# Mutations in a nanobody directed at a DUF1508 protein

The target was a DUF1508 domain-containing protein from Bacteroidota, possibly a single domain of a larger chain. The binding site combined several β-strands with neighbouring loops and presented a mixture of hydrophobic, polar and charged side chains.

Target sequence: MKKPTYTIIEHEDGFNLRLLNENDELILGSTNYTTFKECEKFLATLKVHMCFQTNFCRTKNAKGKFGFEIRTCWDDLIAISNQYETRNEREEAMLEAFDSNKKAVFIYGKHPIQKPISLMHCA

Starting nanobody (VHH, 125 residues): EVQLQASGGGFVQPGGSLRLSCAASGYTFSRYSIGWFRQAPGKEREFVSAINGGSGGGTYYADSVKGRFTISRDNSKNTVYLQMNSLRAEDTATYYCAPFFPFFLEYGLDLEDYWGQGTQVTVSS

Predicted complex (target, then binder):
Amino acid sequence: MKKPTYTIIEHEDGFNLRLLNENDELILGSTNYTTFKECEKFLATLKVHMCFQTNFCRTKNAKGKFGFEIRTCWDDLIAISNQYETRNEREEAMLEAFDSNKKAVFIYGKHPIQKPISLMHCA
Amino acid sequence: EVQLQASGGGFVQPGGSLRLSCAASGYTFSRYSIGWFRQAPGKEREFVSAINGGSGGGTYYADSVKGRFTISRDNSKNTVYLQMNSLRAEDTATYYCAPFFPFFLEYGLDLEDYWGQGTQVTVSS
Repeated sequence: MKKPTYTIIEHEDGFNLRLLNENDELILGSTNYTTFKECEKFLATLKVHMCFQTNFCRTKNAKGKFGFEIRTCWDDLIAISNQYETRNEREEAMLEAFDSNKKAVFIYGKHPIQKPISLMHCA
Repeated sequence: EVQLQASGGGFVQPGGSLRLSCAASGYTFSRYSIGWFRQAPGKEREFVSAINGGSGGGTYYADSVKGRFTISRDNSKNTVYLQMNSLRAEDTATYYCAPFFPFFLEYGLDLEDYWGQGTQVTVSS
């Protein structure tokens, strides 16, 4: 059976982490990190915080889409969810995130590095 | 809690230069990738440039600004800068800074709630 995954995607100048469900759909993701080691340390931190439902913060954006965030006890934003059309979809995604955190397997480079359409690599 | 404030906009003639600043309040600024975005009247908000946090400081630029804009950061001042050179009328927009989450661009997600007030840049002859 397919399991949810914590996936680190490498791109030319950085690394970011995503939690994907069993259908490879985005649940949540991280900011960009310059090194794999920083991203890996972040994964360990994220998994610990996601053990506590009080760290899941519900959101509704200016366009009326529903989502959630994972925040530390100092209110630092550490991960942001996908965006959902309804409250029910958001609530289901929060439960899926909580359960997926317990089951997820780690994958590095499962998906090829993709250039975002609007990003250029220089430096 | 990170609070980001963009500043440094103004009126400038084509070919001119401006430097924008994105200043943070809060203590975790050095960990965040910071991105610049812009929105012109009647257009969708678009990515301009980003700089990674942590050690390395990798930089990214949209094709439309490559070679003309330079992003940098000074963690001792909790500030990211966008140096804009060779400005064109097409660069006229409100410019915003925010914590940068590259997967938002990939999945088409809206970053609006993570931006502060923007700073207006007007390029006109």

All structures and binding outcomes described here were predicted by computation, not measured. Residues are numbered sequentially along each chain, without an antibody numbering scheme.

In the starting model, the binder's CDR3 lay across target Leu26, Ser30, Thr31, Leu77 and Ile80 and reached Lys63, while CDR1 and CDR2 met the loops around target Asp13 and Asn32. A script chose the mutations, and each design was made from, and compared with, the best sequence so far, called the parent sequence.

## G53P+E112S

In comparison to the parent sequence, the binder carrying G53P+E112S showed a predicted gain in affinity. Gly53 in CDR2 had made a backbone hydrogen bond to target Thr34. Pro53 instead packed against target Tyr33, as did binder Asn52. In CDR3, Glu112 had only grazed target Lys63, and Ser112 made no lasting contact. Proline stiffens a loop and sits well against aromatic rings, which may have outweighed the hydrogen bonds lost from binder positions 33, 53 and 55, although neither mutation was tested alone. This design became the parent sequence.

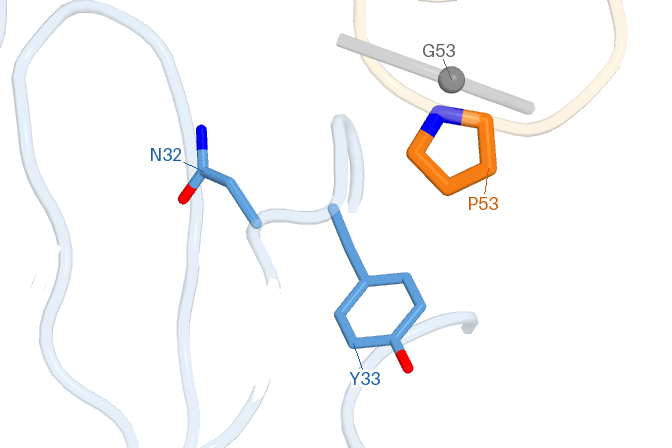
G53P beside target Asn32 and Tyr33, with the old side chain in gray, the new one in orange and target residues in blue. Throughout, dashed lines are the polar contacts of just the one model drawn; only those that persist from model to model count as bonds in the text.

## F101L+Y114A

Against the parent sequence, F101L+Y114A likely lost on predicted binding by a wide margin. In CDR3, Phe101 had rested on target Ser30, Thr31, Leu77 and Ile80, while Tyr114 had packed on Glu69 and Ile80 and hydrogen-bonded to Glu69. The mutant could not be placed reliably on the target. Removing both aromatic rings probably left the hydrophobic surface around target Ile80 poorly covered.

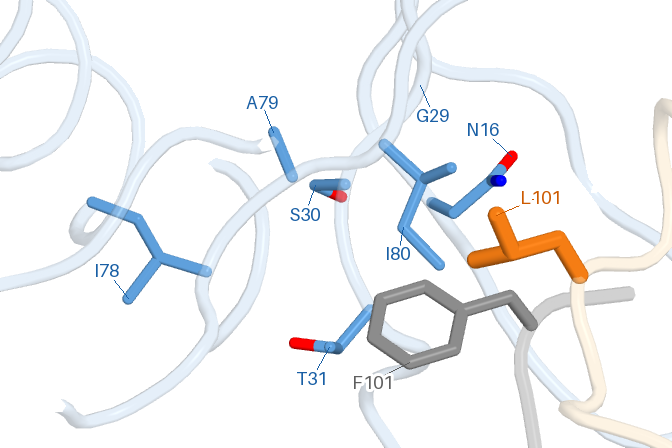
F101L with target Ser30, Thr31 and Ile80 among the surrounding residues.

## N52W+F103Y

The predicted binding call for N52W+F103Y was a large loss. Asn52 in CDR2 had hydrogen-bonded to target Asn32 and Thr34, and Phe103 in CDR3 had packed against target Arg18, Leu26, Gly29 and Ile80. No dependable binding mode emerged. Tryptophan may have been too bulky for the close polar contacts of asparagine, and tyrosine may have brought a hydroxyl onto a largely nonpolar patch.

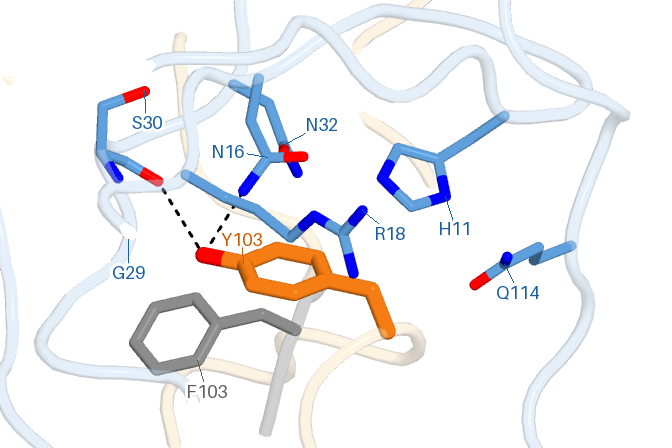
F103Y near target Asn16, Arg18 and Gly29.

## R31T+Y32I

The binder carrying R31T+Y32I showed a predicted gain in affinity over the parent sequence. CDR1 position 31 touched the target only lightly as either arginine or threonine. Binder Tyr32 had packed on target Leu77 and hydrogen-bonded to its backbone, whereas Ile32 packed on target Thr31. Next to it, binder Ser33 gained hydrogen bonds to target Thr31 and the backbone of Asn32. The smaller side chains may have let CDR1 settle against this loop. Both mutations were carried forward.

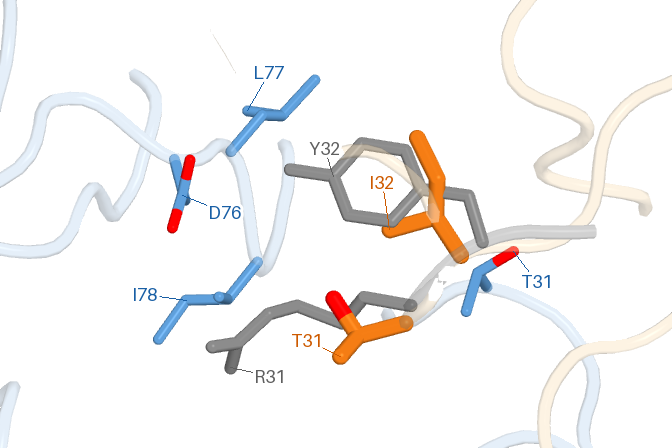
R31T+Y32I near target Thr31, Asp76 and Leu77.

## N52D+F103D

Against the parent sequence, N52D+F103D likely lost heavily on predicted binding. Binder Asp52 hydrogen-bonded to target Asn32 and Thr34 but lacked the bond Asn52 had made to the backbone of Asp13, consistent with a carboxylate having no hydrogen to donate. Binder Asp103 formed a salt bridge with target Arg18 and a hydrogen bond to Asn16, but gave up the packing of Phe103 on Gly29 and Ile80. The new polar contacts probably did not repay the lost packing and the cost of removing water from the added charges.

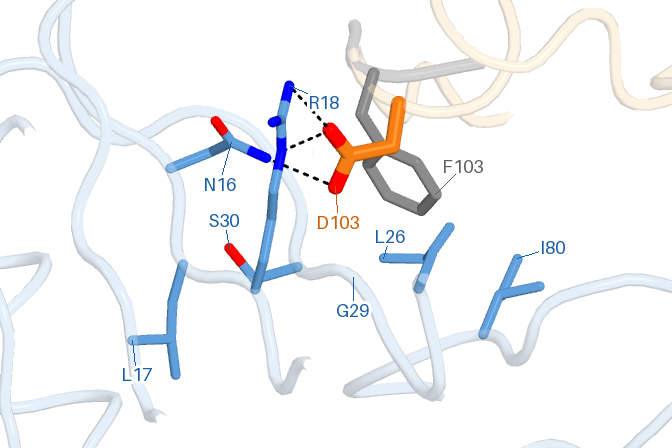
F103D with target Asn16, Arg18, Leu26 and Ile80.

## S33R+S55T

The binding call for S33R+S55T was a large predicted loss. Arg33 in CDR1 formed a salt bridge with target Asp13 and kept a backbone hydrogen bond to target Thr31, but lost the other bonds that Ser33 had made to Thr31 and Asn32. CDR2 position 55 only brushed target Glu38, before and after. Farther away, binder Leu111 and Tyr114 lost packing, suggesting that accommodating the long arginine disturbed the wider fit.

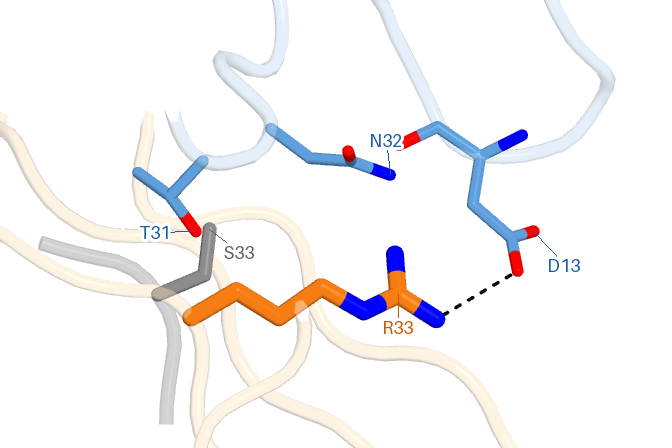
S33R beside target Asp13, Thr31 and Asn32.

## F103Q+D110Y

Compared with the parent sequence, the binder carrying F103Q+D110Y showed a large predicted loss of affinity. Its placement on the target was uncertain. Phe103 had covered target Leu26, Gly29 and Ile80, and Asp110, also in CDR3, had formed a salt bridge with target Lys63 and a backbone hydrogen bond to Gln83. The pair removed a hydrophobic ring and a matched charge together, and either could have been responsible.

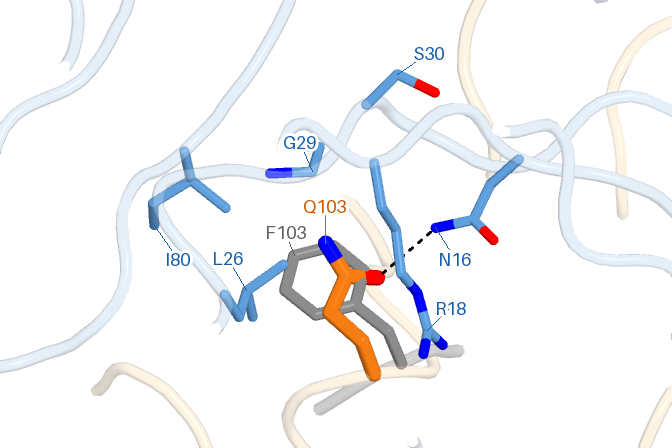
F103Q with target Arg18, Leu26, Gly29 and Ile80.

## G58D+D110W

Against the parent sequence, G58D+D110W likely lost badly on predicted binding. Gly58 in CDR2 had hydrogen-bonded through its backbone to target Thr34, and binder Asp110 had paired with target Lys63. No reliable complex was obtained. Tryptophan cannot form that salt bridge, and a side chain at position 58 may have crowded a close backbone approach.

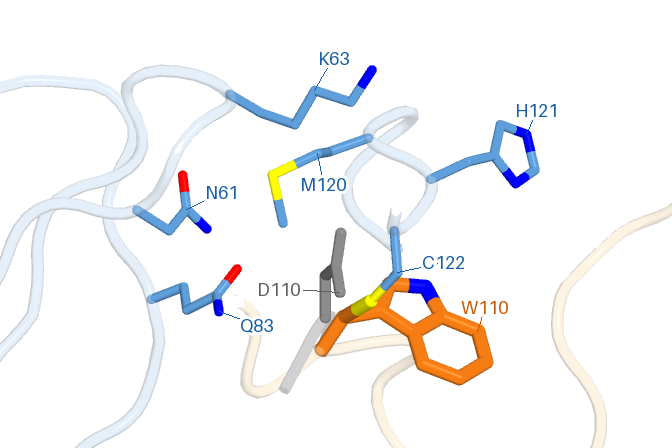
D110W near target Asn61, Lys63 and Gln83.

## I32Y+F100D

The predicted call for I32Y+F100D was a large loss of binding. The restored binder Tyr32 left target Thr31 for Leu77, and binder Ser33 lost the hydrogen bonds it had gained alongside Ile32. In CDR3, Asp100 lost the backbone hydrogen bond from Phe100 to target Thr31 and placed a negative charge near target Asp13. Since an earlier parent sequence had tolerated Tyr32, charge repulsion plausibly contributed to the size of the loss.

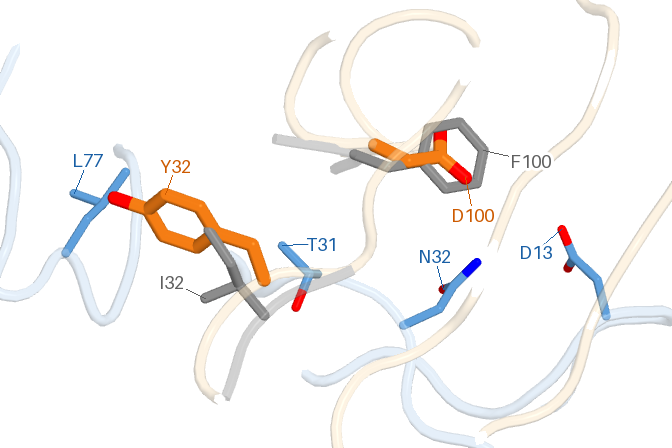
I32Y+F100D with target Asp13, Thr31, Asn32 and Leu77.

## S55K+Y107L

In comparison to the parent sequence, the binder carrying S55K+Y107L showed a predicted loss of affinity. Binder Lys55 made no persistent contact, even though Ser55 had lain near the acidic target Glu38. In CDR3, Leu107 retained the packing of Tyr107 on target Leu26 and Gln114 but not on Pro112. The salt bridge from binder Asp110 to target Lys63 also disappeared. The shorter leucine may have supported this part of the loop less well.

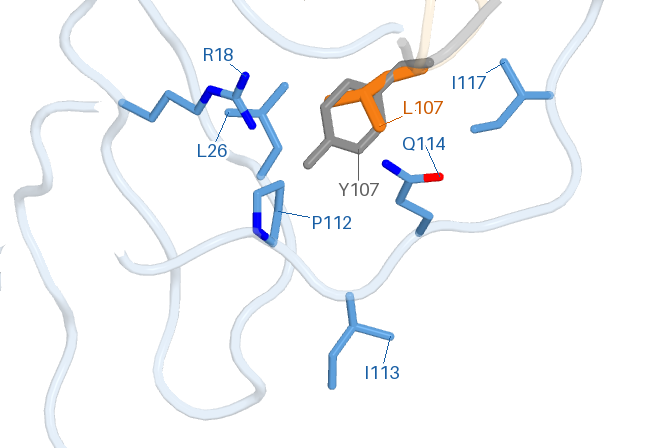
Y107L near target Leu26, Pro112 and Gln114.

## N52Y+D110R

Against the parent sequence, N52Y+D110R likely fell far behind on predicted binding. The model gave no trustworthy arrangement of the two proteins. Tyrosine replaced the compact binder Asn52, which had linked target Asp13, Asn32 and Thr34, and arginine reversed the charge that had complemented target Lys63. Crowding and repulsion were both plausible causes.

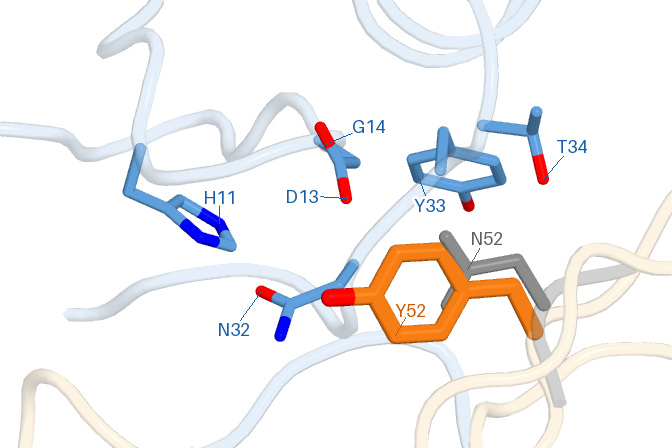
N52Y with target Asp13, Asn32, Tyr33 and Thr34.

## S55D+F100Y

The predicted binding call for S55D+F100Y was a gain. Binder Tyr100 kept the backbone hydrogen bond to target Thr31, and it also packed against and hydrogen-bonded to target Asp13. Nearby, framework Tyr60 lost its bond to the Asp13 backbone, and binder Phe104 replaced Phe103 on target Ile80. Binder Asp55 made no stable contact. A hydroxyl donor facing Asp13 was the likelier source of the gain and would fit the opposite result with Asp100, although F100Y was not tested alone. This design became the parent sequence.

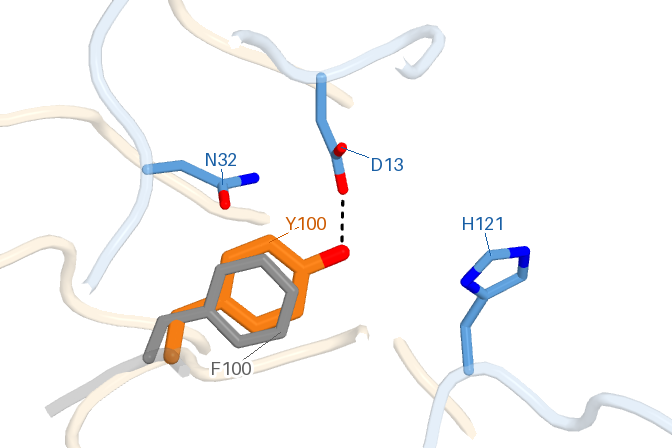
F100Y near target Asp13, Asn32 and His121.

## S33D+L109Y

Relative to the parent sequence, the binder carrying S33D+L109Y showed a large predicted loss of affinity. Binder Ser33 had hydrogen-bonded to target Thr31 and Asn32, and Leu109 in CDR3 had packed on target Asn82 and Gln83. The mutant had no well-defined position on the target. As with arginine, a larger, charged residue may not have fitted at position 33, but the bulk of Tyr109 could also have contributed.

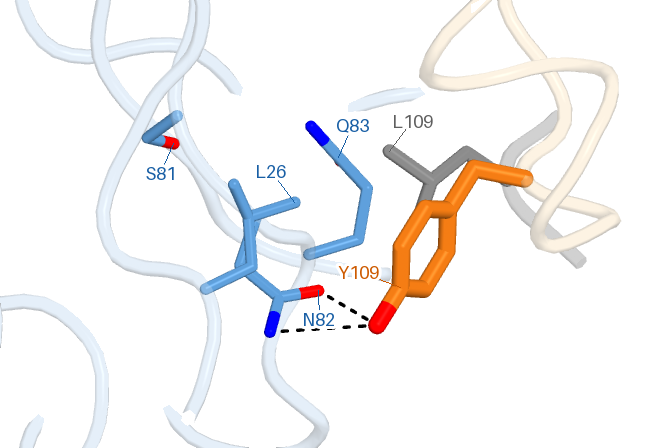
L109Y near target Ser81, Asn82 and Gln83.

## F103N+L105N

Against the parent sequence, F103N+L105N likely lost on predicted binding. Binder Phe103, which now packed on target Asn16 and Arg18, gave way to an asparagine that only skimmed His11 and Arg18. CDR3 position 105 had no consistent contact in either form. The binder shifted, and despite some new contacts elsewhere, its Asp110 lost both target Lys63 and Gln83. The Phe103 ring may therefore have helped hold the whole loop in place.

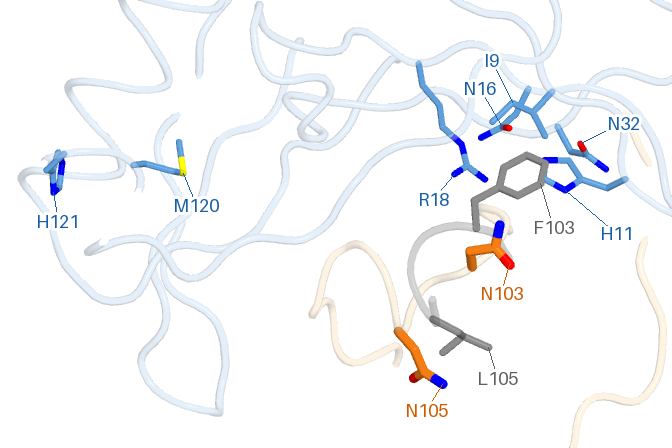
F103N+L105N near target His11, Asn16 and Arg18.

## G58S+E106N

The binding call for G58S+E106N was a predicted loss. Binder Ser58 kept the backbone hydrogen bond to target Thr34 and added packing there. In CDR3, Asn106 lost the light contacts of Glu106 with target His11 and Arg18, and Tyr100 stopped packing on target Asp13. Weaker attraction to Arg18 or reduced flexibility at position 58 may have mattered, but these small contact changes did not clearly explain the result.

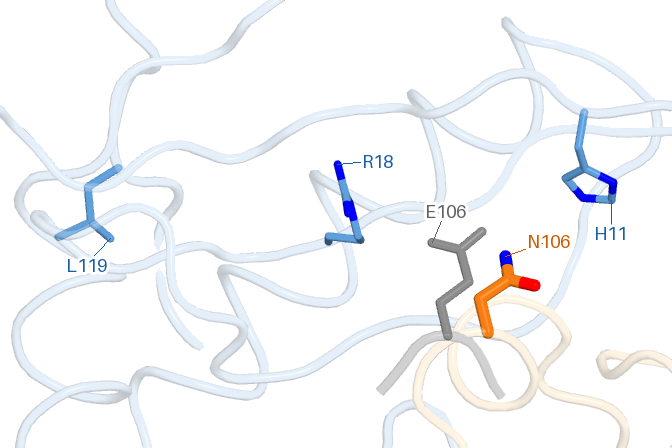
E106N with target His11, Arg18 and Leu119.

## Final design and interface preferences

The best design was the one produced by S55D+F100Y, which carried R31T+Y32I+G53P+S55D+F100Y+E112S in total. It was predicted to bind far better than the starting nanobody, with moderate confidence in the modelled interface.

Final sequence: EVQLQASGGGFVQPGGSLRLSCAASGYTFSTISIGWFRQAPGKEREFVSAINPGDGGGTYYADSVKGRFTISRDNSKNTVYLQMNSLRAEDTATYYCAPYFPFFLEYGLDLSDYWGQGTQVTVSS

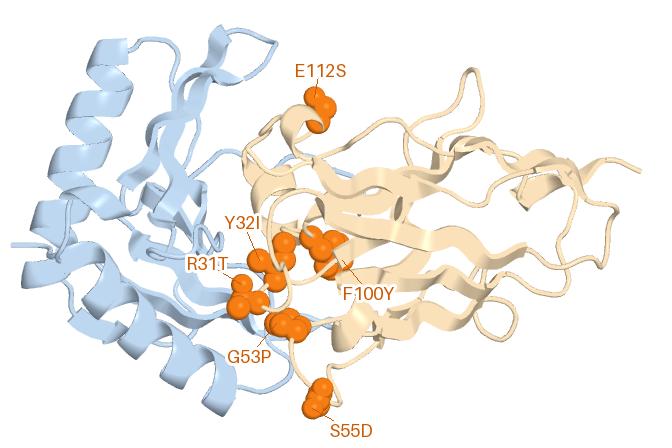
The final complex, with the target in pale blue, the binder in pale orange and side chains that differ from the start as orange spheres.

Because mutations came in pairs, preferences at single positions remain inferences. The predictions favored a hydrophobic, largely aromatic CDR3: Phe101 and Phe104 around target Ile80, Phe103 against Asn16 and Arg18, and Tyr107 over Leu26 and Pro112. Polar partners flanked this core, with binder Tyr100 at target Asp13, Asp110 at Lys63 and Tyr114 at Glu69. Along the target loop from Thr31 to Thr34, they favored compact, uncharged binder residues: Ile32 and Pro53 for packing, and Ser33, Asn52 and Gly58 for hydrogen bonding.

The predictions argued against charge at binder position 33, bulk or charge at 52, an acid at 100, more polar residues at 103, and aromatic or basic replacements for Asp110. New salt bridges did not rescue designs that gave up close packing or existing hydrogen bonds.